Substitutions in a minibinder against a Parasutterella DUF1643 protein

The target was a DUF1643 domain-containing protein from Parasutterella.

Target sequence: MSDIKKSAEISPDGLYRYSLERTWDEDKPTVLFVCLNPSTADAVEDDATVRRMINFARQFGGGRLLVGNLFAFRSKNRNDLYTAKDPVGPENDEHLRRMIEAADIVIAAWGNYGSYLDRSSQFKETFKGYDIKCLALNQTGEPTHPLYVADGTKLQDL

Starting minibinder, 94 residues: QSIYSEEEMEEIFSRLLKFLSKEQIAQILEAAFELKVTGESAPLMELESLAANDGEAEKLFEEVVDILLPAENKEEAEEVLAEAEEILEEVANQ

All structures and outcomes described here were computed predictions, and none was measured experimentally.

Step 1 gave the starting binder G55L and E62R, and it was predicted to bind the target far less readily. In binder helix 4, the G55 backbone had hydrogen-bonded to target N77, while E62 had hydrogen-bonded to target T49 and rested against L147. The variant could not be placed reliably, and neither substitution could be blamed alone. The starting design remained the template, the best design so far on which each step was built.

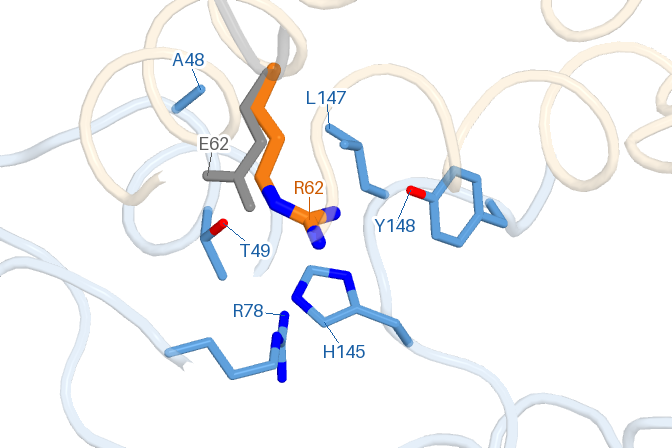
E62R overlaid on the template's pose near target T49 and L147, with the old side chain gray, the new one orange and target residues blue. Dashes in these pictures mark polar contacts in a single prediction; the text follows the consensus of the predictions, so the two can differ.

In step 2, E48D and E56D greatly weakened predicted binding. Binder E48, in helix 3, had lain against target Y148, whereas binder E56, in helix 4, had no consistent partner. Both substitutions kept the charge and shortened the side chain, so lost reach toward Y148 was a possible cause, but there was no dependable structure to check.

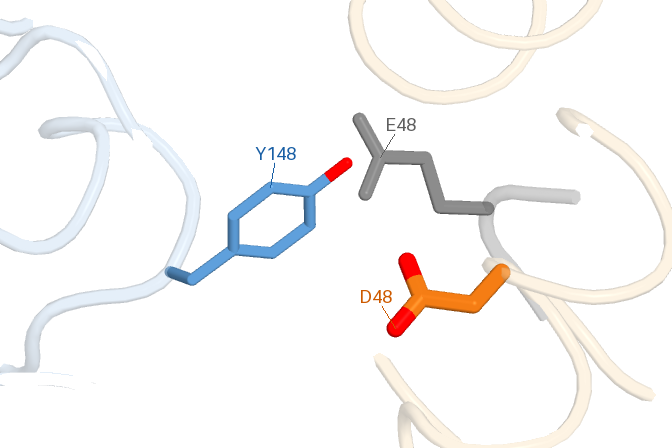
E48D overlaid on the template's pose, beside target Y148.

Step 3, D66E, improved predicted affinity for the target. Binder D66, in helix 4, had touched target A48 and formed a salt bridge with target R51. Glutamate kept both contacts and also packed against R51. Its extra methylene probably let it lie along the arginine while still pairing with the charge. D66E was carried forward.

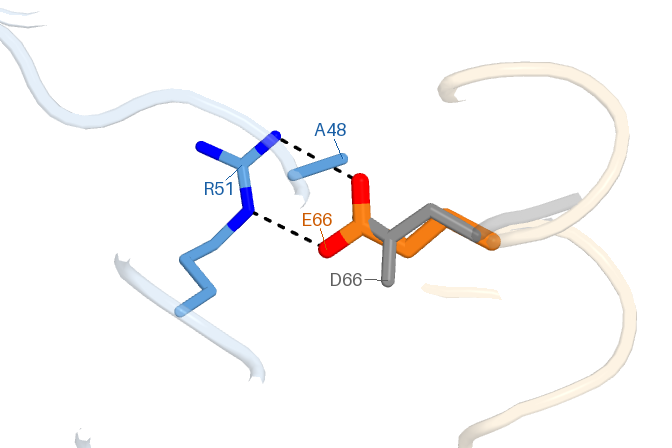
D66E with target A48 and R51.

Carrying A52E and N53D in step 4, the binder formed a modelled interaction that roughly matched the template's. Both positions lay in the loop before binder helix 4. A52 had grazed target R78, and E52 instead hydrogen-bonded to target Y113. Binder residue 53 only brushed target N77 and N79 in either form. The new hydrogen bond came with no net gain, and the pair was not kept.

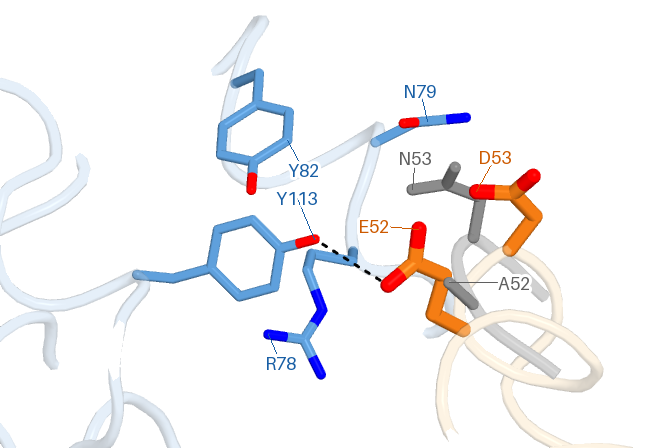
A52E and N53D with target R78, N79, Y82 and Y113.

With M45Q and A52E in step 5, the binder was expected to bind less readily. In binder helix 3, Q45 retained methionine's packing against target Y148 and added a hydrogen bond to target N138, while binder E52 again bonded to target Y113. These contacts did not explain the decline, although polar groups generally pay a price for shedding water that new hydrogen bonds may not recover.

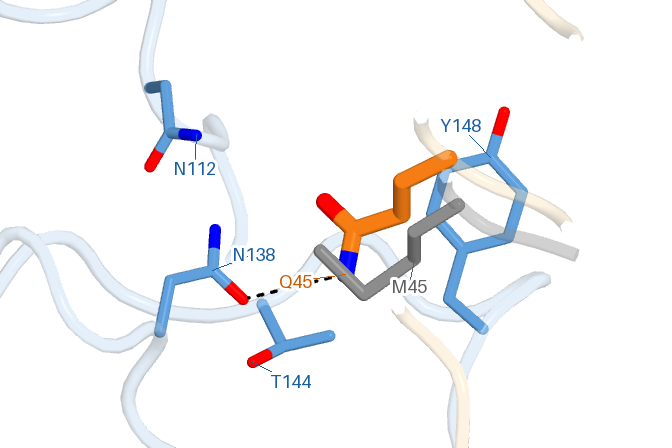
M45Q with target N112, N138, T144 and Y148.

In step 6, F61Y sharply weakened predicted binding. Binder F61, in helix 4, had packed against target Y148. Tyrosine made a hydrogen bond to that residue instead, and binder E48 lost its own packing there. Since the only addition was a hydroxyl, the site seemed to suit a plain nonpolar ring better than a longer, more polar one.

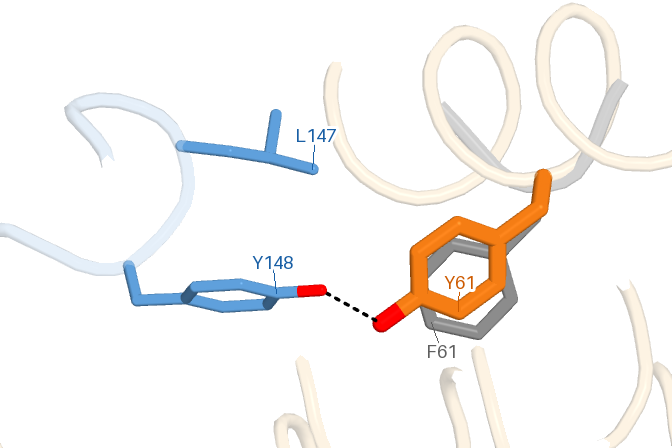
F61Y with target L147 and Y148.

Step 7, S41G, greatly reduced computed affinity. Binder S41, in helix 3, had sat against target Y148, and the glycine variant had no trustworthy bound arrangement. Glycine removes the side chain and makes a helix more flexible, and either effect might have mattered in this template.

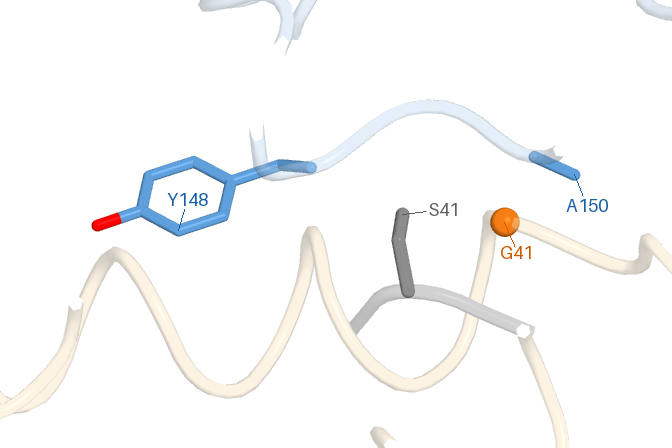
S41G with target Y148 and A150.

Carrying S41G and N53D in step 8, the binder formed a far weaker predicted interaction than the template. Binder G41 scarcely reached target Y148, and binder D53 kept a faint contact with target N79 but none with N77. The binder also shifted on the target, and its Y4 lost a hydrogen bond to target R51. N53D thus failed to rescue the glycine in this background.

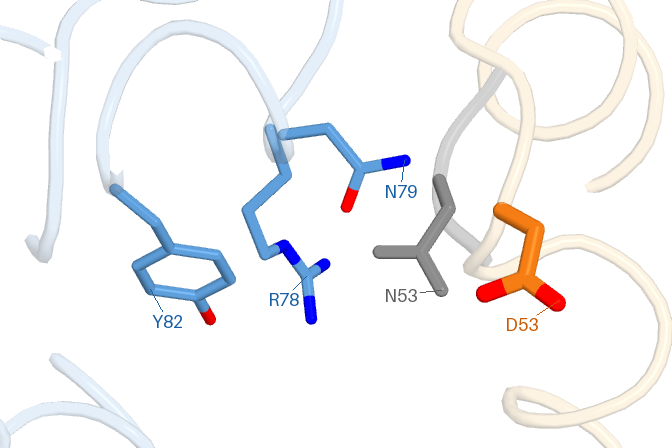
N53D with target R78, N79 and Y82.

Given F61L and E62L in step 9, the binder was predicted to bind far less readily. The pair removed the ring that met target Y148 and the carboxylate that bonded to target T49, and no reliable complex emerged. Leucine can supply neither aromatic contact nor a side-chain hydrogen bond, but the two losses could not be separated.

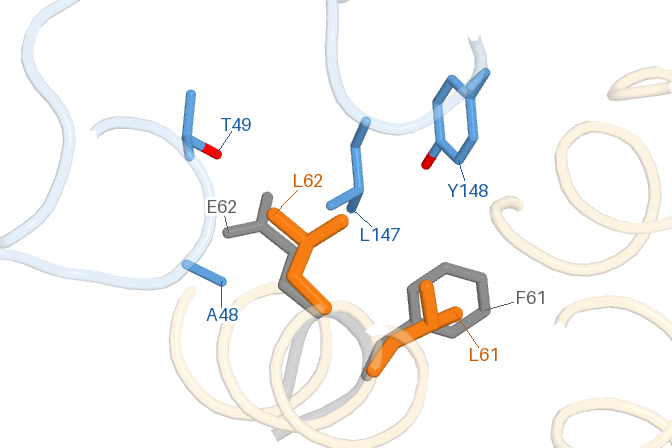
F61L and E62L overlaid on the template's pose, with target A48, T49, L147 and Y148.

In step 10, N53D and G55D weakened modelled binding. Binder residue 53 went from glancing contacts to hydrogen bonds with target N77 and N79. Binder D55 kept glycine's backbone bond to target K76 and packed against that residue, but lost the bond to N77. Elsewhere, binder I3 came away from target R51 and binder F61 from target Y148, losses that may have outweighed the local gains.

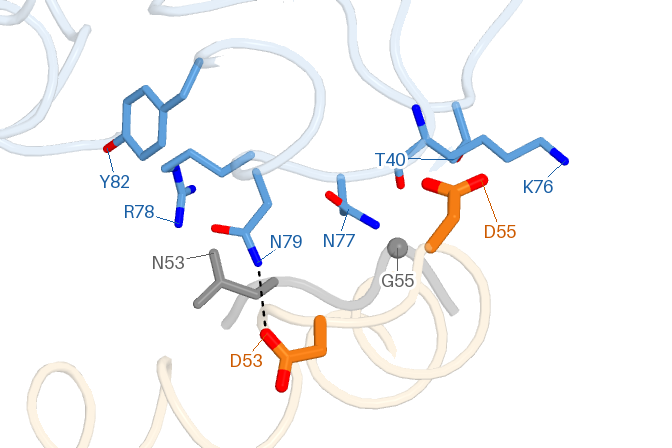
N53D and G55D with target K76, N77, R78 and N79.

Step 11, M45Q with E58M, improved predicted affinity. Binder Q45 stayed against target Y148 and added a hydrogen bond to N138. In binder helix 4, M58 gave up glutamate's salt bridge to target R78 and only skimmed R78 and Y148. Binder E48 gained a hydrogen bond to Y148, while binder I3 lost its packing on target R51. The salt bridge was evidently dispensable here, perhaps because the fit around Y148 improved. Both substitutions entered the template.

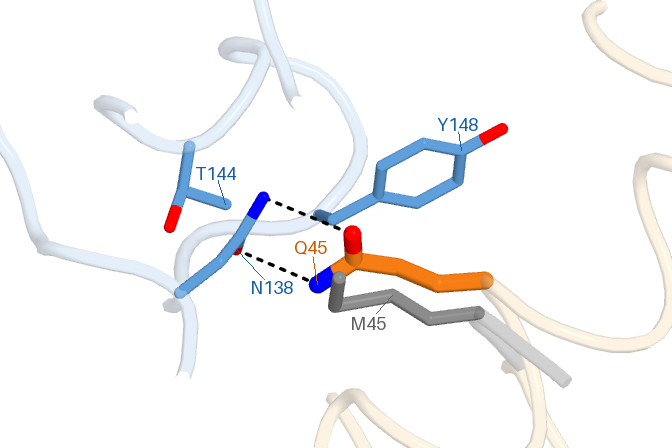
M45Q with target N138, T144 and Y148.

Carrying S41G and N53D in step 12, the binder formed a stronger predicted interaction than the new template, and both were kept. Locally, contact decreased: binder G41 hardly met target Y148, and binder D53 traded a hydrogen bond to target N79 for light contact with N77 and N79. However, binder L35 gained packing against target V149, and binder E66 against target R51. The same pair had fared very poorly in step 8, so its effect depended on M45Q, E58M or both, which possibly let the binder settle differently.

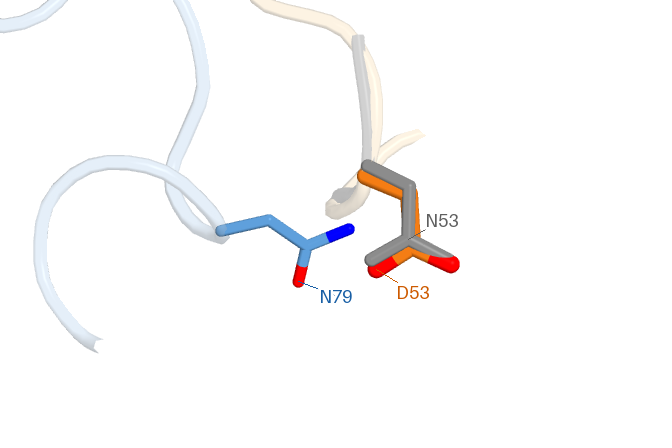
N53D with target N79.

With G41Y in step 13, the binder was expected to bind much less readily. Where glycine had made little contact, tyrosine hydrogen-bonded to the backbone of target L137 and pressed against target T144 and Y148. Yet the packing just gained by binder L35 and E66 disappeared. Binder E62 also moved away from the like-charged target D47, which did not compensate. The bulky ring may have kept the rest of the interface from seating closely.

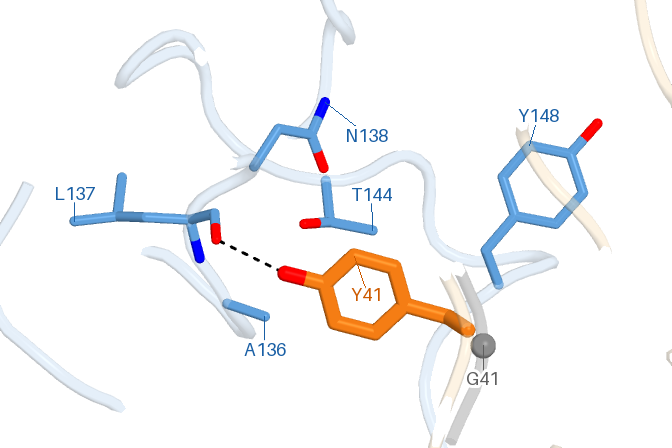
G41Y with target L137, T144 and Y148.

In step 14, L44M and E63K greatly weakened computed binding. In binder helix 3, M44 lay against target Y148 as leucine had. In binder helix 4, K63 lost glutamate's marginal contact with target A48, and E66 no longer packed against target R51. This step alone could not distinguish the change of shape from the reversal of charge.

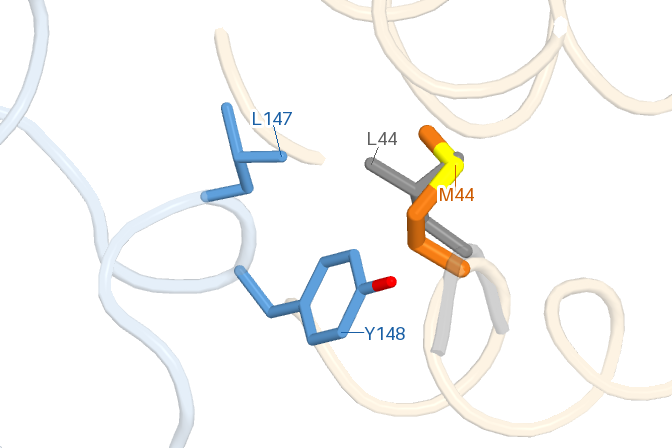
L44M with target L147 and Y148.

Step 15, L44M alone, cut predicted affinity steeply and left the binder without a credible position on the target. The substitution was therefore harmful even without E63K. Both residues are hydrophobic, which suggested that target Y148 fitted the compact, branched leucine better than the longer, more flexible methionine.

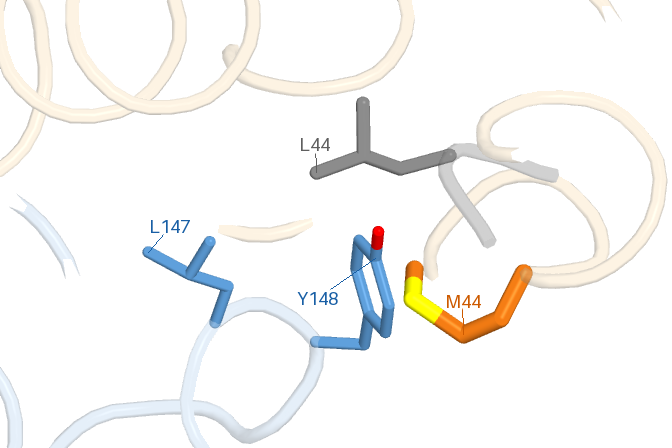
L44M overlaid on the template's pose, with target L147 and Y148.

Carrying the reversion Q45M in step 16, the binder formed a modelled interaction about equal to the template's. Methionine still packed against target Y148 and replaced the hydrogen bond to target N138 with packing, so that bond appeared optional. This hinted that E58M had mattered in step 11, although it was never tried alone and the background had since changed. The template kept Q45.

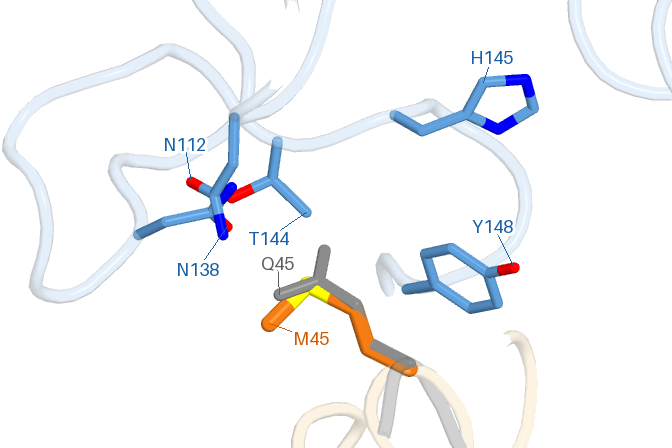
Q45M with target N138, T144 and Y148.

Given Q45K in step 17, the binder was predicted to bind far less readily. Lysine lay against target N138 and Y148 without glutamine's hydrogen bond, the binder moved, and its Y4 lost the bond to target R51. Since neutral glutamine and methionine were both accepted, a positive charge at this packed site was the likely difficulty.

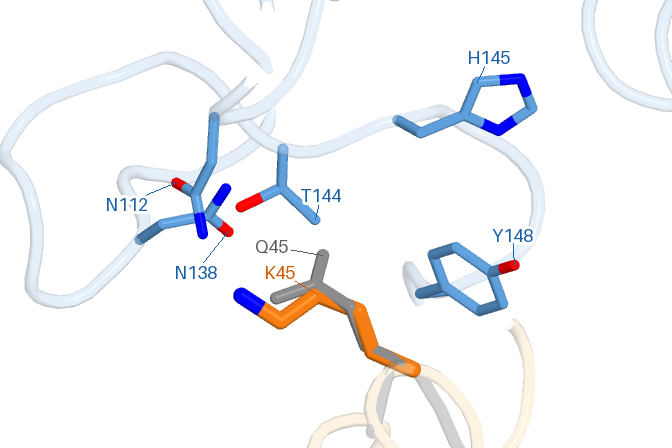
Q45K with target N138, H145 and Y148.

In step 18, Q45M and F61Y greatly weakened predicted binding. Binder M45 again packed against target N138 and Y148, while binder Y61 kept the ring's contact with Y148 and added a hydrogen bond to it. Q45M alone had made little difference, so the loss pointed to F61Y, in agreement with step 6. The contacts themselves did not show why.

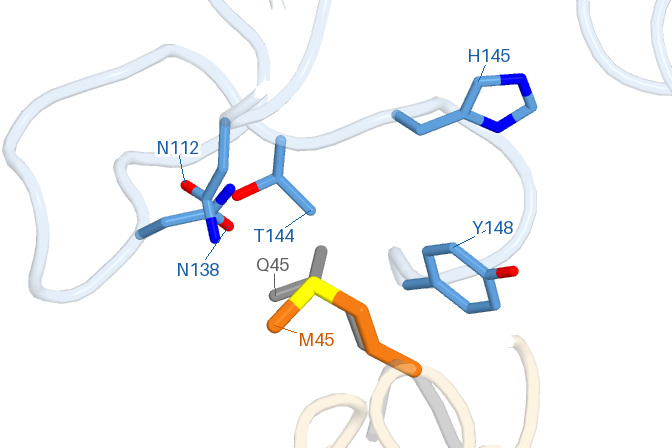
Q45M with target N112, N138 and Y148.

The best design overall came from step 12 and carried S41G, M45Q, N53D, E58M and D66E. It was predicted to bind far better than the starting design, and its interface was modelled with confidence.

Final sequence: QSIYSEEEMEEIFSRLLKFLSKEQIAQILEAAFELKVTGEGAPLQELESLAADDGEAMKLFEEVVEILLPAENKEEAEEVLAEAEEILEEVANQ

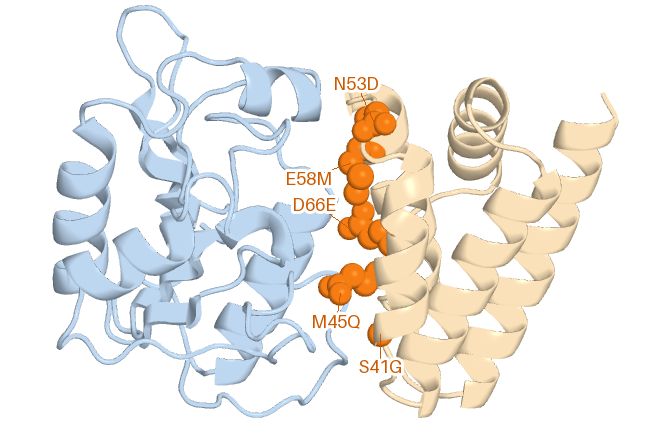
The whole final complex, with the target pale blue, the binder pale orange and the side chains that differ from the start as orange spheres.

Taken together, the predictions favored a binder that closely surrounded target Y148. On the binder, this meant leucine at 44, phenylalanine at 61 and a neutral glutamine or methionine at 45, joined by L35, which also covered target V149 and A150. Binder E48 hydrogen-bonded to Y148 and formed a salt bridge with target R78. A second patch centered on target R51, which preferred glutamate to aspartate at binder position 66 and also met binder I3 and Y4. Further contacts joined binder G55 to target K76 and N77, binder E62 to target T49 and L147, binder K36 to target D151, and binder L69 to target R52.

The predictions disfavored binder tyrosine at 41 or 61, methionine at 44 and lysine at 45. Replacing binder E48, G55 or E62 also went poorly, though each was changed only as part of a pair. Glycine at 41 with aspartate at 53 was favored only once Q45 and M58 were present. Extra hydrogen bonds were a poor guide to predicted binding, especially when they came at the expense of packing around target Y148 or R51.